# Mutating a nanobody against a Klenkia terrae protein

The target is an unannotated protein from Klenkia terrae, or possibly one domain of it.

Target sequence: MPAEPVTTEQDCPYLDTAFVEDTVGQQTPTVTTTGIPGGPPPGCTFAKPNGEPALTVEITQAADGVAARTAAVERVAGIGGTAVTDIADGGGIAVGTSQTVLAVADGTLVVVVTVNQESSLQAREITQTVVAAV

Starting nanobody, numbered sequentially rather than by an antibody scheme: EVKLVESGGGLVQPGGSLRLSCAASGSTSIIAIMGWYRQTPGKQRDLVADILINGKAAYGDSVKGRFTISRDNTKNTVYLQMNSLKPEDTAVYYCYGEGDNLGKYWGQGTQVTVSS

This is the structural model for those sequences.
């Protein structure tokens, strides 16, 4: 049986809050992590003063590298995504009017970055920073 | 219309090798992701290996170390070198591609049989 994820208000272990605020141009006073102790790096949520997320990072473990890339592509394929082949082990990006979702494989990890804006630049910069740290 | 055409399947003894090829035609751009699925009777297709336009490859655990995927972007062609073949590698192998819009393309399949 998989252990239950734990959500904690604390700094994200792989993203500096000042860097996030500068990149997305929004104040994010509340940071929470969600993860399984001893498992892959936790997900992180950077919330605005009104409680809504400005940035969410999800990290999950896939069975192997092909499963990770497949999951990354499938995360965005149904919402108008296009291929990303130049970050980590690849995946896709969907740029919407109210949010951008970028998903990539990094080894056997699936990294999903959601920003609350129409910005491939923000999503790409955050994703590149996450992949470099995890 | 993009068409994927496989070649190179056949019958081989355990421990042998085969090389599959798959050429994409009808595309004006290089396909972002190319790879191979395989299917045994009564099972869903399993992703064997895939390779990005920049040459970065990924493999399923059951073939890692035995199979090598590569591509020639000038020919829009993907290859699968299968070494140390086992009877459990017996399957229909399907060429697979995903374009920039993540549209999926499938070949018609080529039979690989590994038996004594």

All structures here, and all judgments of whether binding rises, falls or holds, are computed rather than measured.

## Trial 1

Q: Binder D50 forms a salt bridge with target R69, which binder I51 only grazes, while binder L102 rests on target V73, A77, G81, T82 and A83. Do D50G, I51E and L102I bring about stronger binding than the starting sequence has?

A: No, predicted binding weakens greatly. The model finds no reliable pose. Losing the salt bridge is a plausible cause, though the three mutations cannot be separated here.

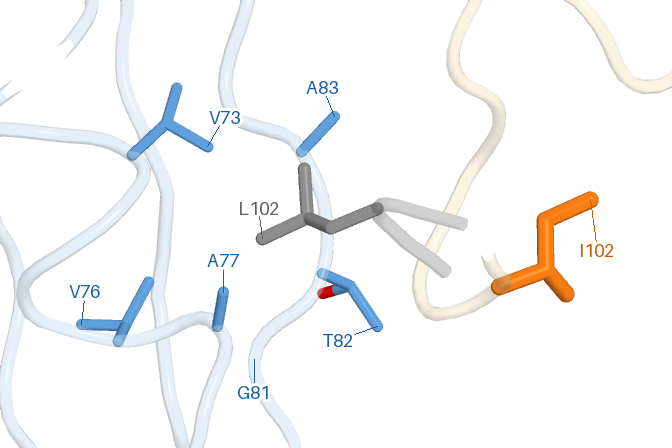
L102I, laid onto the earlier pose near target V73, A77 and A83, with the old side chain gray, the new one orange and target residues blue. Only one of the repeated predictions is pictured each time, with dashes for its possible hydrogen bonds; the description keeps to bonds found in a majority of the models.

## Trial 2

Q: Binder L52 lies against target R69 and T85, binder N54 hydrogen-bonds to the T85 backbone, and binder Y59 skims target D64, G65 and V66. Do L52W, N54K and Y59F weaken binding?

A: Yes, severely, according to the prediction. No trustworthy complex emerges. Tryptophan may be too bulky for the leucine's place, and lysine may not reproduce asparagine's hydrogen bond.

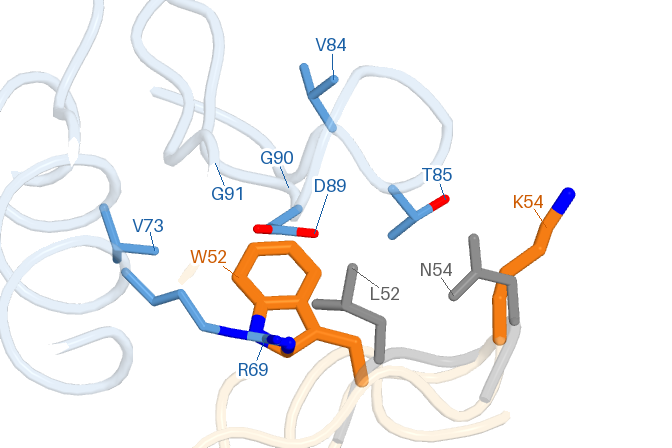
L52W and N54K, with target R69, T85, D89 and G90.

## Trial 3

Q: Binder I33 and E98 make only marginal contact with target V73, and binder D50 pairs with target R69. How do I33L, D50Y and E98T rate as a modification?

A: Very harmful, most likely. The binder cannot be placed with confidence. Tyrosine removes the charge facing target R69 and adds a large ring, making D50Y a reasonable but unproven suspect.

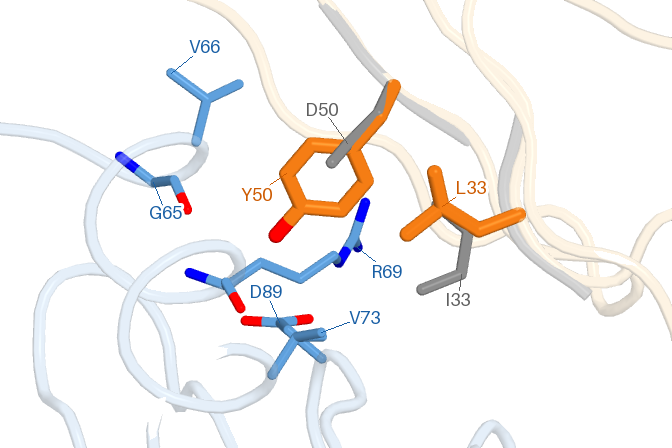
D50Y and I33L, laid onto the earlier pose near target V66, R69 and V73.

## Trial 4

Q: Binder E98, in CDR3, hardly reaches target V73. Could you assess whether E98L makes this a better or a worse binder?

A: A far better binder, by prediction, and this variant becomes the parent sequence for further mutations. L98 now packs against target V73. Binder L52 also gains contact with target G90, and binder L102 with target V76. Leucine probably suits this nonpolar stretch of helix better than glutamate, whose charge is costly to take out of water.

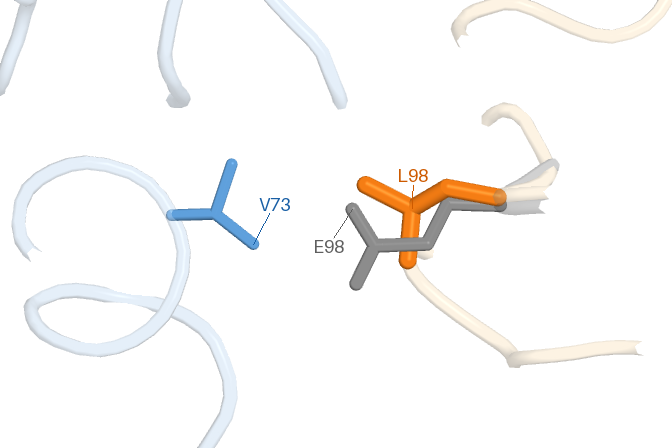
E98L beside target V73.

## Trial 5

Q: Binder L102, in CDR3, nestles among target V73, V76, A77, G81, T82 and A83. Does L102I alone improve binding?

A: No, it makes predicted binding much worse. I102 loses target V76 and A83 while keeping the rest. Isoleucine is as large and as nonpolar as leucine but branches nearer the backbone, so this site between helix and loop appears to select for shape.

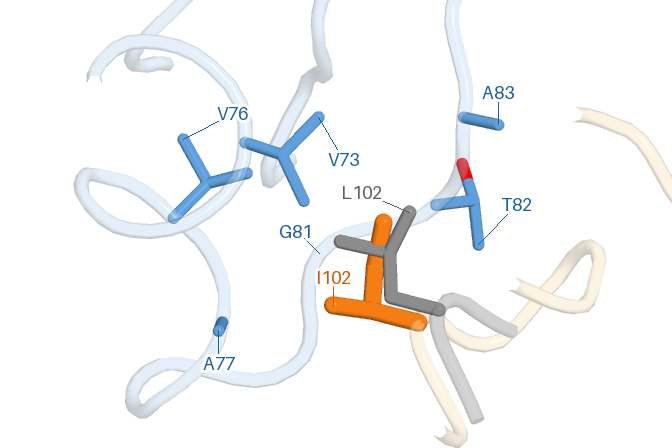
L102I among target V73, V76, A77, G81, T82 and A83.

## Trial 6

Q: Binder I51, in CDR2, just brushes target R69. Is I51Q an upgrade over the parent sequence?

A: No, it is a predicted downgrade. Q51 has no persistent contact with the target. So faint a lost contact explains little; perhaps isoleucine supports CDR2 from within the nanobody in a way that polar glutamine cannot.

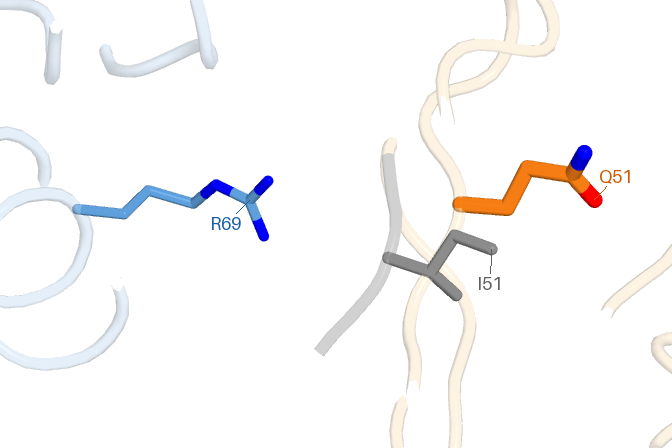
I51Q near target R69.

## Trial 7

Q: Binder K56 has a backbone hydrogen bond to target R69 and a salt bridge to target D89. Binder A57 and N101 lightly touch target R69 and G81, respectively. Do K56R, A57P and N101D bring about stronger binding than the parent sequence has?

A: Yes, much stronger binding is predicted, and all three mutations join the parent sequence. R56 keeps both interactions, packs against target A88 and D89, and hydrogen-bonds to the A88 backbone. P57 and D101 remain peripheral, and binder D50 loses its packing against target R69 but keeps the salt bridge. Proline might stiffen CDR2 usefully, but this trial cannot credit any single mutation.

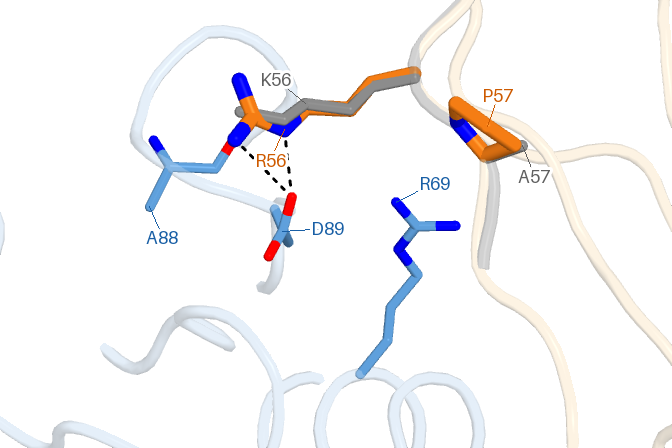
K56R and A57P, with target R69, A88 and D89.

## Trial 8

Q: Binder Y59 sits at the fringe of target D64, G65 and V66. Does Y59F weaken binding?

A: No, predicted binding looks unaffected, and the parent sequence keeps Y59. F59 makes the same glancing contacts, so the hydroxyl seems dispensable. This suggests that the loss in trial 2 comes from L52W, N54K or both.

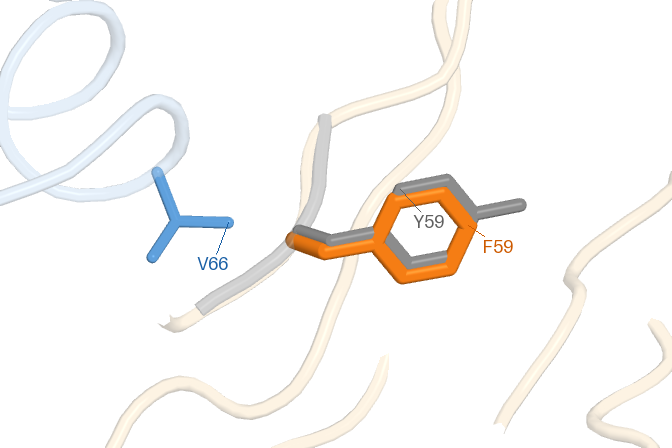
Y59F beside target V66.

## Trial 9

Q: Binder Y59 skims target D64 to V66, binder D100 shares a backbone-to-backbone hydrogen bond with target A83, and binder D101 grazes target G81. How do Y59R, D100N and D101Y rate?

A: Strongly harmful, most likely. N100 keeps the backbone bond and Y101 leans on target T82, but binder A58 and D61 lose their packing on target G65 and D64, respectively. R59 faintly touches target G65, D89, D106 and G107. These altered neighbors suggest a shifted pose, with no one mutation clearly responsible.

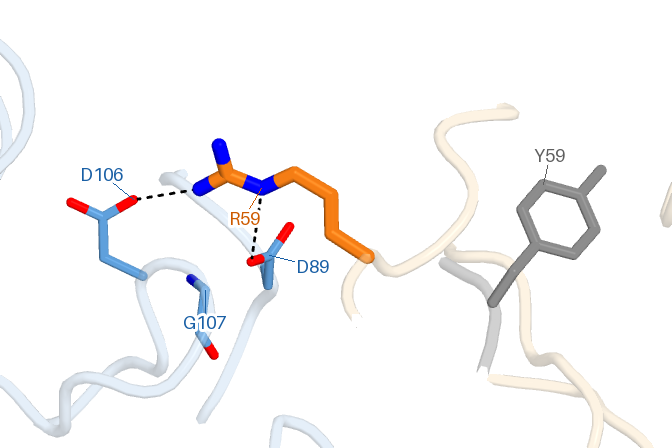
Y59R, with the old binder laid onto the new pose, near target D89, D106 and G107.

## Trial 10

Q: Binder D50 holds target R69 by a salt bridge and a backbone hydrogen bond, binder P57 brushes the same arginine, and binder K104 forms a salt bridge with target E74. Would you judge that D50Y, P57Q and K104N make a better or a worse binder?

A: A far worse binder, as modelled. No dependable pose is found. Removing two charge pairs could account for this, and replacing the proline may also loosen CDR2.

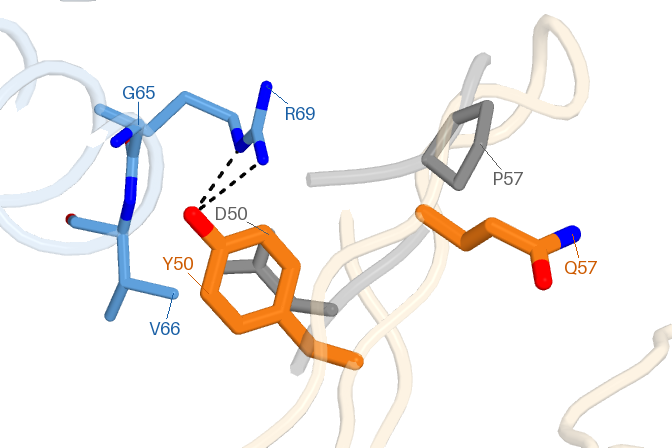
D50Y and P57Q, with target G65, V66 and R69.

## Trial 11

Q: Binder A32 scarcely meets target A83 and T85, binder A58 fits against target G65 and V66, and binder D100 bonds to the target A83 backbone. Do A32Y, A58S and D100H improve binding?

A: No, computed binding is much worse. Y32 packs against target A83 and T85 and hydrogen-bonds to the target G91 backbone, while H100 keeps its backbone bond and adds target T82. However, S58 only grazes target V66 and R69, binder D50 loses its backbone bond to R69, and binder L52 comes away from target T85 and D89. The new contacts seem to be outweighed by poorer seating of CDR2.

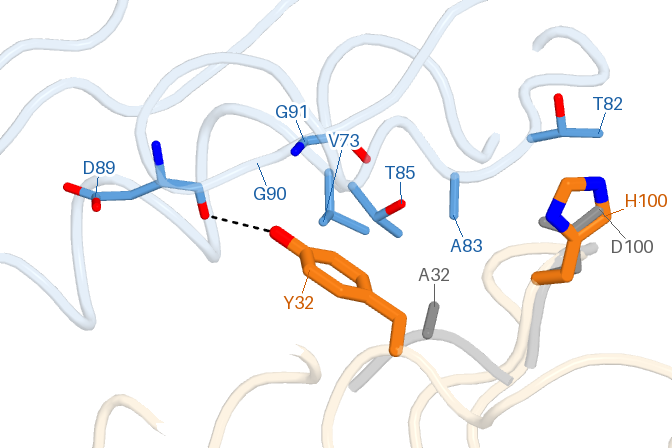
A32Y and D100H, with target T82, A83, T85 and G91.

## Trial 12

Q: Binder R56 hydrogen-bonds with target R69 and A88, packs against target A88 and D89, and pairs with the D89 charge. Is R56K an upgrade over the parent sequence?

A: No, it is a predicted sideways move, so R56 stays. K56 keeps everything except the packing on target A88. Either positive residue apparently serves, which points to A57P, N101D or both as the source of the gain in trial 7, although their slight contacts do not explain it.

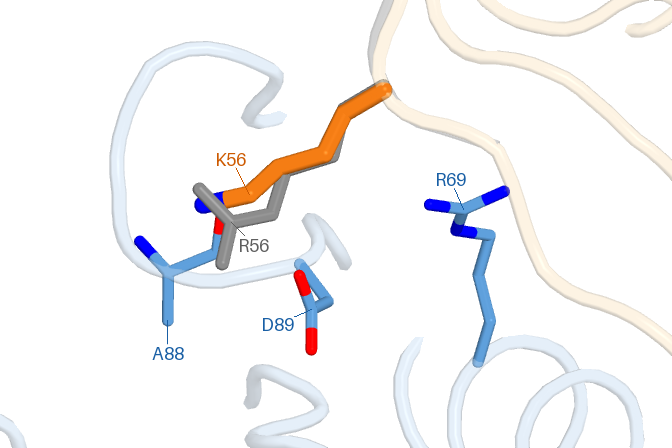
R56K, with target R69, A88 and D89.

## Trial 13

Q: Binder I53 rests on target T85, while binder I51 and G99 lie at the edges of target R69 and A83, respectively. Do I51G, I53M and G99S bring about stronger binding?

A: No, predicted binding weakens sharply. G51 and M53 make no lasting target contact, and S99 stays marginal. Binder D50 and R56 lose their backbone bonds to target R69, and R56 its packing on target D89. Losses among unchanged neighbors suggest a distorted CDR2, consistent with a supporting role for I51.

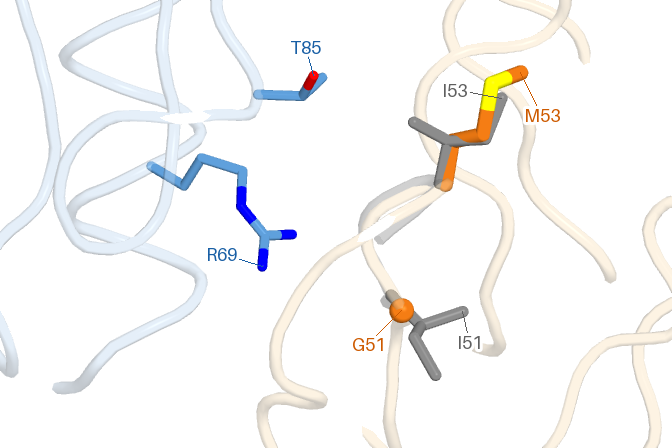
I53M and I51G, with target R69 and T85.

## Trial 14

Q: Binder D50 pairs with target R69, binder Y59 borders target D64 to V66, and binder L102 fills the site around target V73 and A83. Do D50S, Y59R and L102Y weaken binding?

A: Yes, they are predicted to weaken it greatly. The pose is too uncertain to read contacts from. Serine cannot form the salt bridge, and tyrosine may fit poorly where even isoleucine is disfavored.

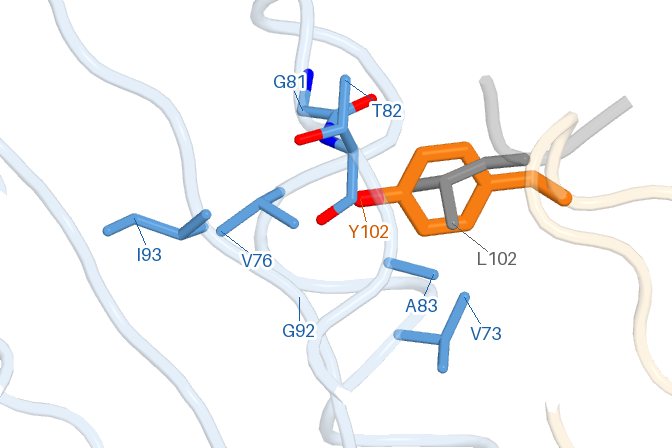
L102Y among target V73, V76, G81, T82 and A83.

## Trial 15

Q: Binder L52 contacts target R69, T85, D89 and G90, binder A58 meets target G65 and V66, and binder L98 covers target V73. How do L52E, A58F and L98F rate?

A: Highly harmful, most likely. No convincing complex is modelled. Glutamate would put a negative charge near target D89, and either phenylalanine could crowd the target helix, but the effects cannot be told apart.

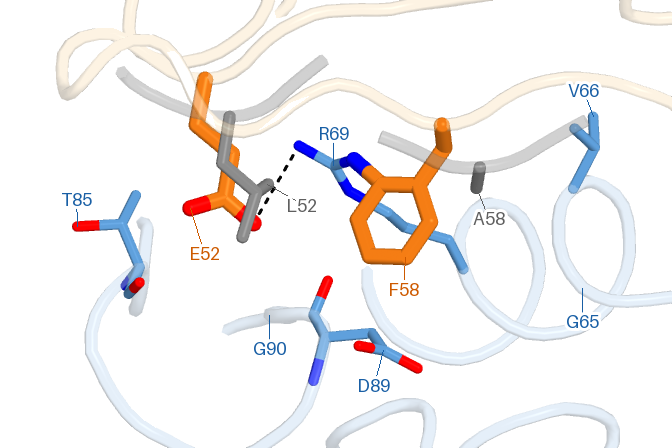
L52E and A58F, with target G65, V66, R69, T85 and D89.

## Trial 16

Q: Binder L52 spans target R69 on the helix and target T85, D89 and G90 in the loop. Could you assess whether L52S alone makes a better or a worse binder?

A: A much worse binder, by prediction. S52 retains only a faint touch on target T85, and binder D50 loses its backbone bond to target R69. Serine is probably too small and polar to fill this space.

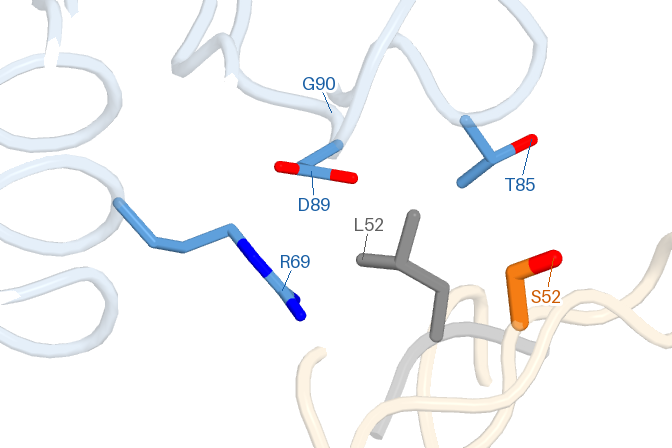
L52S, with target R69, T85, D89 and G90.

## What this target wants from a binder

The best design overall is the variant from trial 7, which carries E98L, K56R, A57P and N101D. It is predicted to bind far better than the start, with a confidently modelled interface.

Final sequence: EVKLVESGGGLVQPGGSLRLSCAASGSTSIIAIMGWYRQTPGKQRDLVADILINGRPAYGDSVKGRFTISRDNTKNTVYLQMNSLKPEDTAVYYCYGLGDDLGKYWGQGTQVTVSS

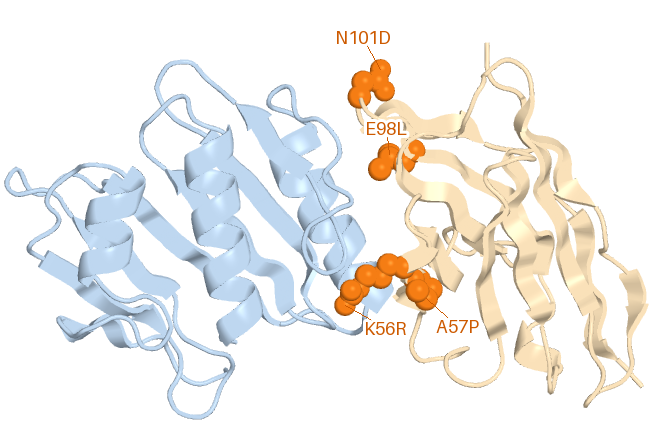
The final complex, with the target pale blue, the binder pale orange and the side chains that differ from the start as orange spheres.

In the binder's CDR3, the predictions favor leucine at 98 against target V73, and leucine specifically at 102, between the target's helix and its G81 to A83 loop. Binder position 100 bonds to target A83 through its backbone with every side chain tried, and binder K104 offers a positive charge to target E74.

In CDR2, they favor leucine at 52, isoleucine at 51, and either arginine or lysine at 56 facing target D89. They also appear to favor aspartate at binder position 50 opposite target R69, a small alanine at 58 against target G65 and V66, and binder I53 and N54 beside target T85, although these are only tested in combinations. Binder P57 and D101 are best kept together, while position 59 accepts tyrosine or phenylalanine.

The predictions argue against putting a charge at binder position 98, shrinking L52, altering the branching of L102, or removing the acidic partner of target R69. They also discourage adding bulky side chains for extra contacts if the existing CDR2 contacts are lost along the way.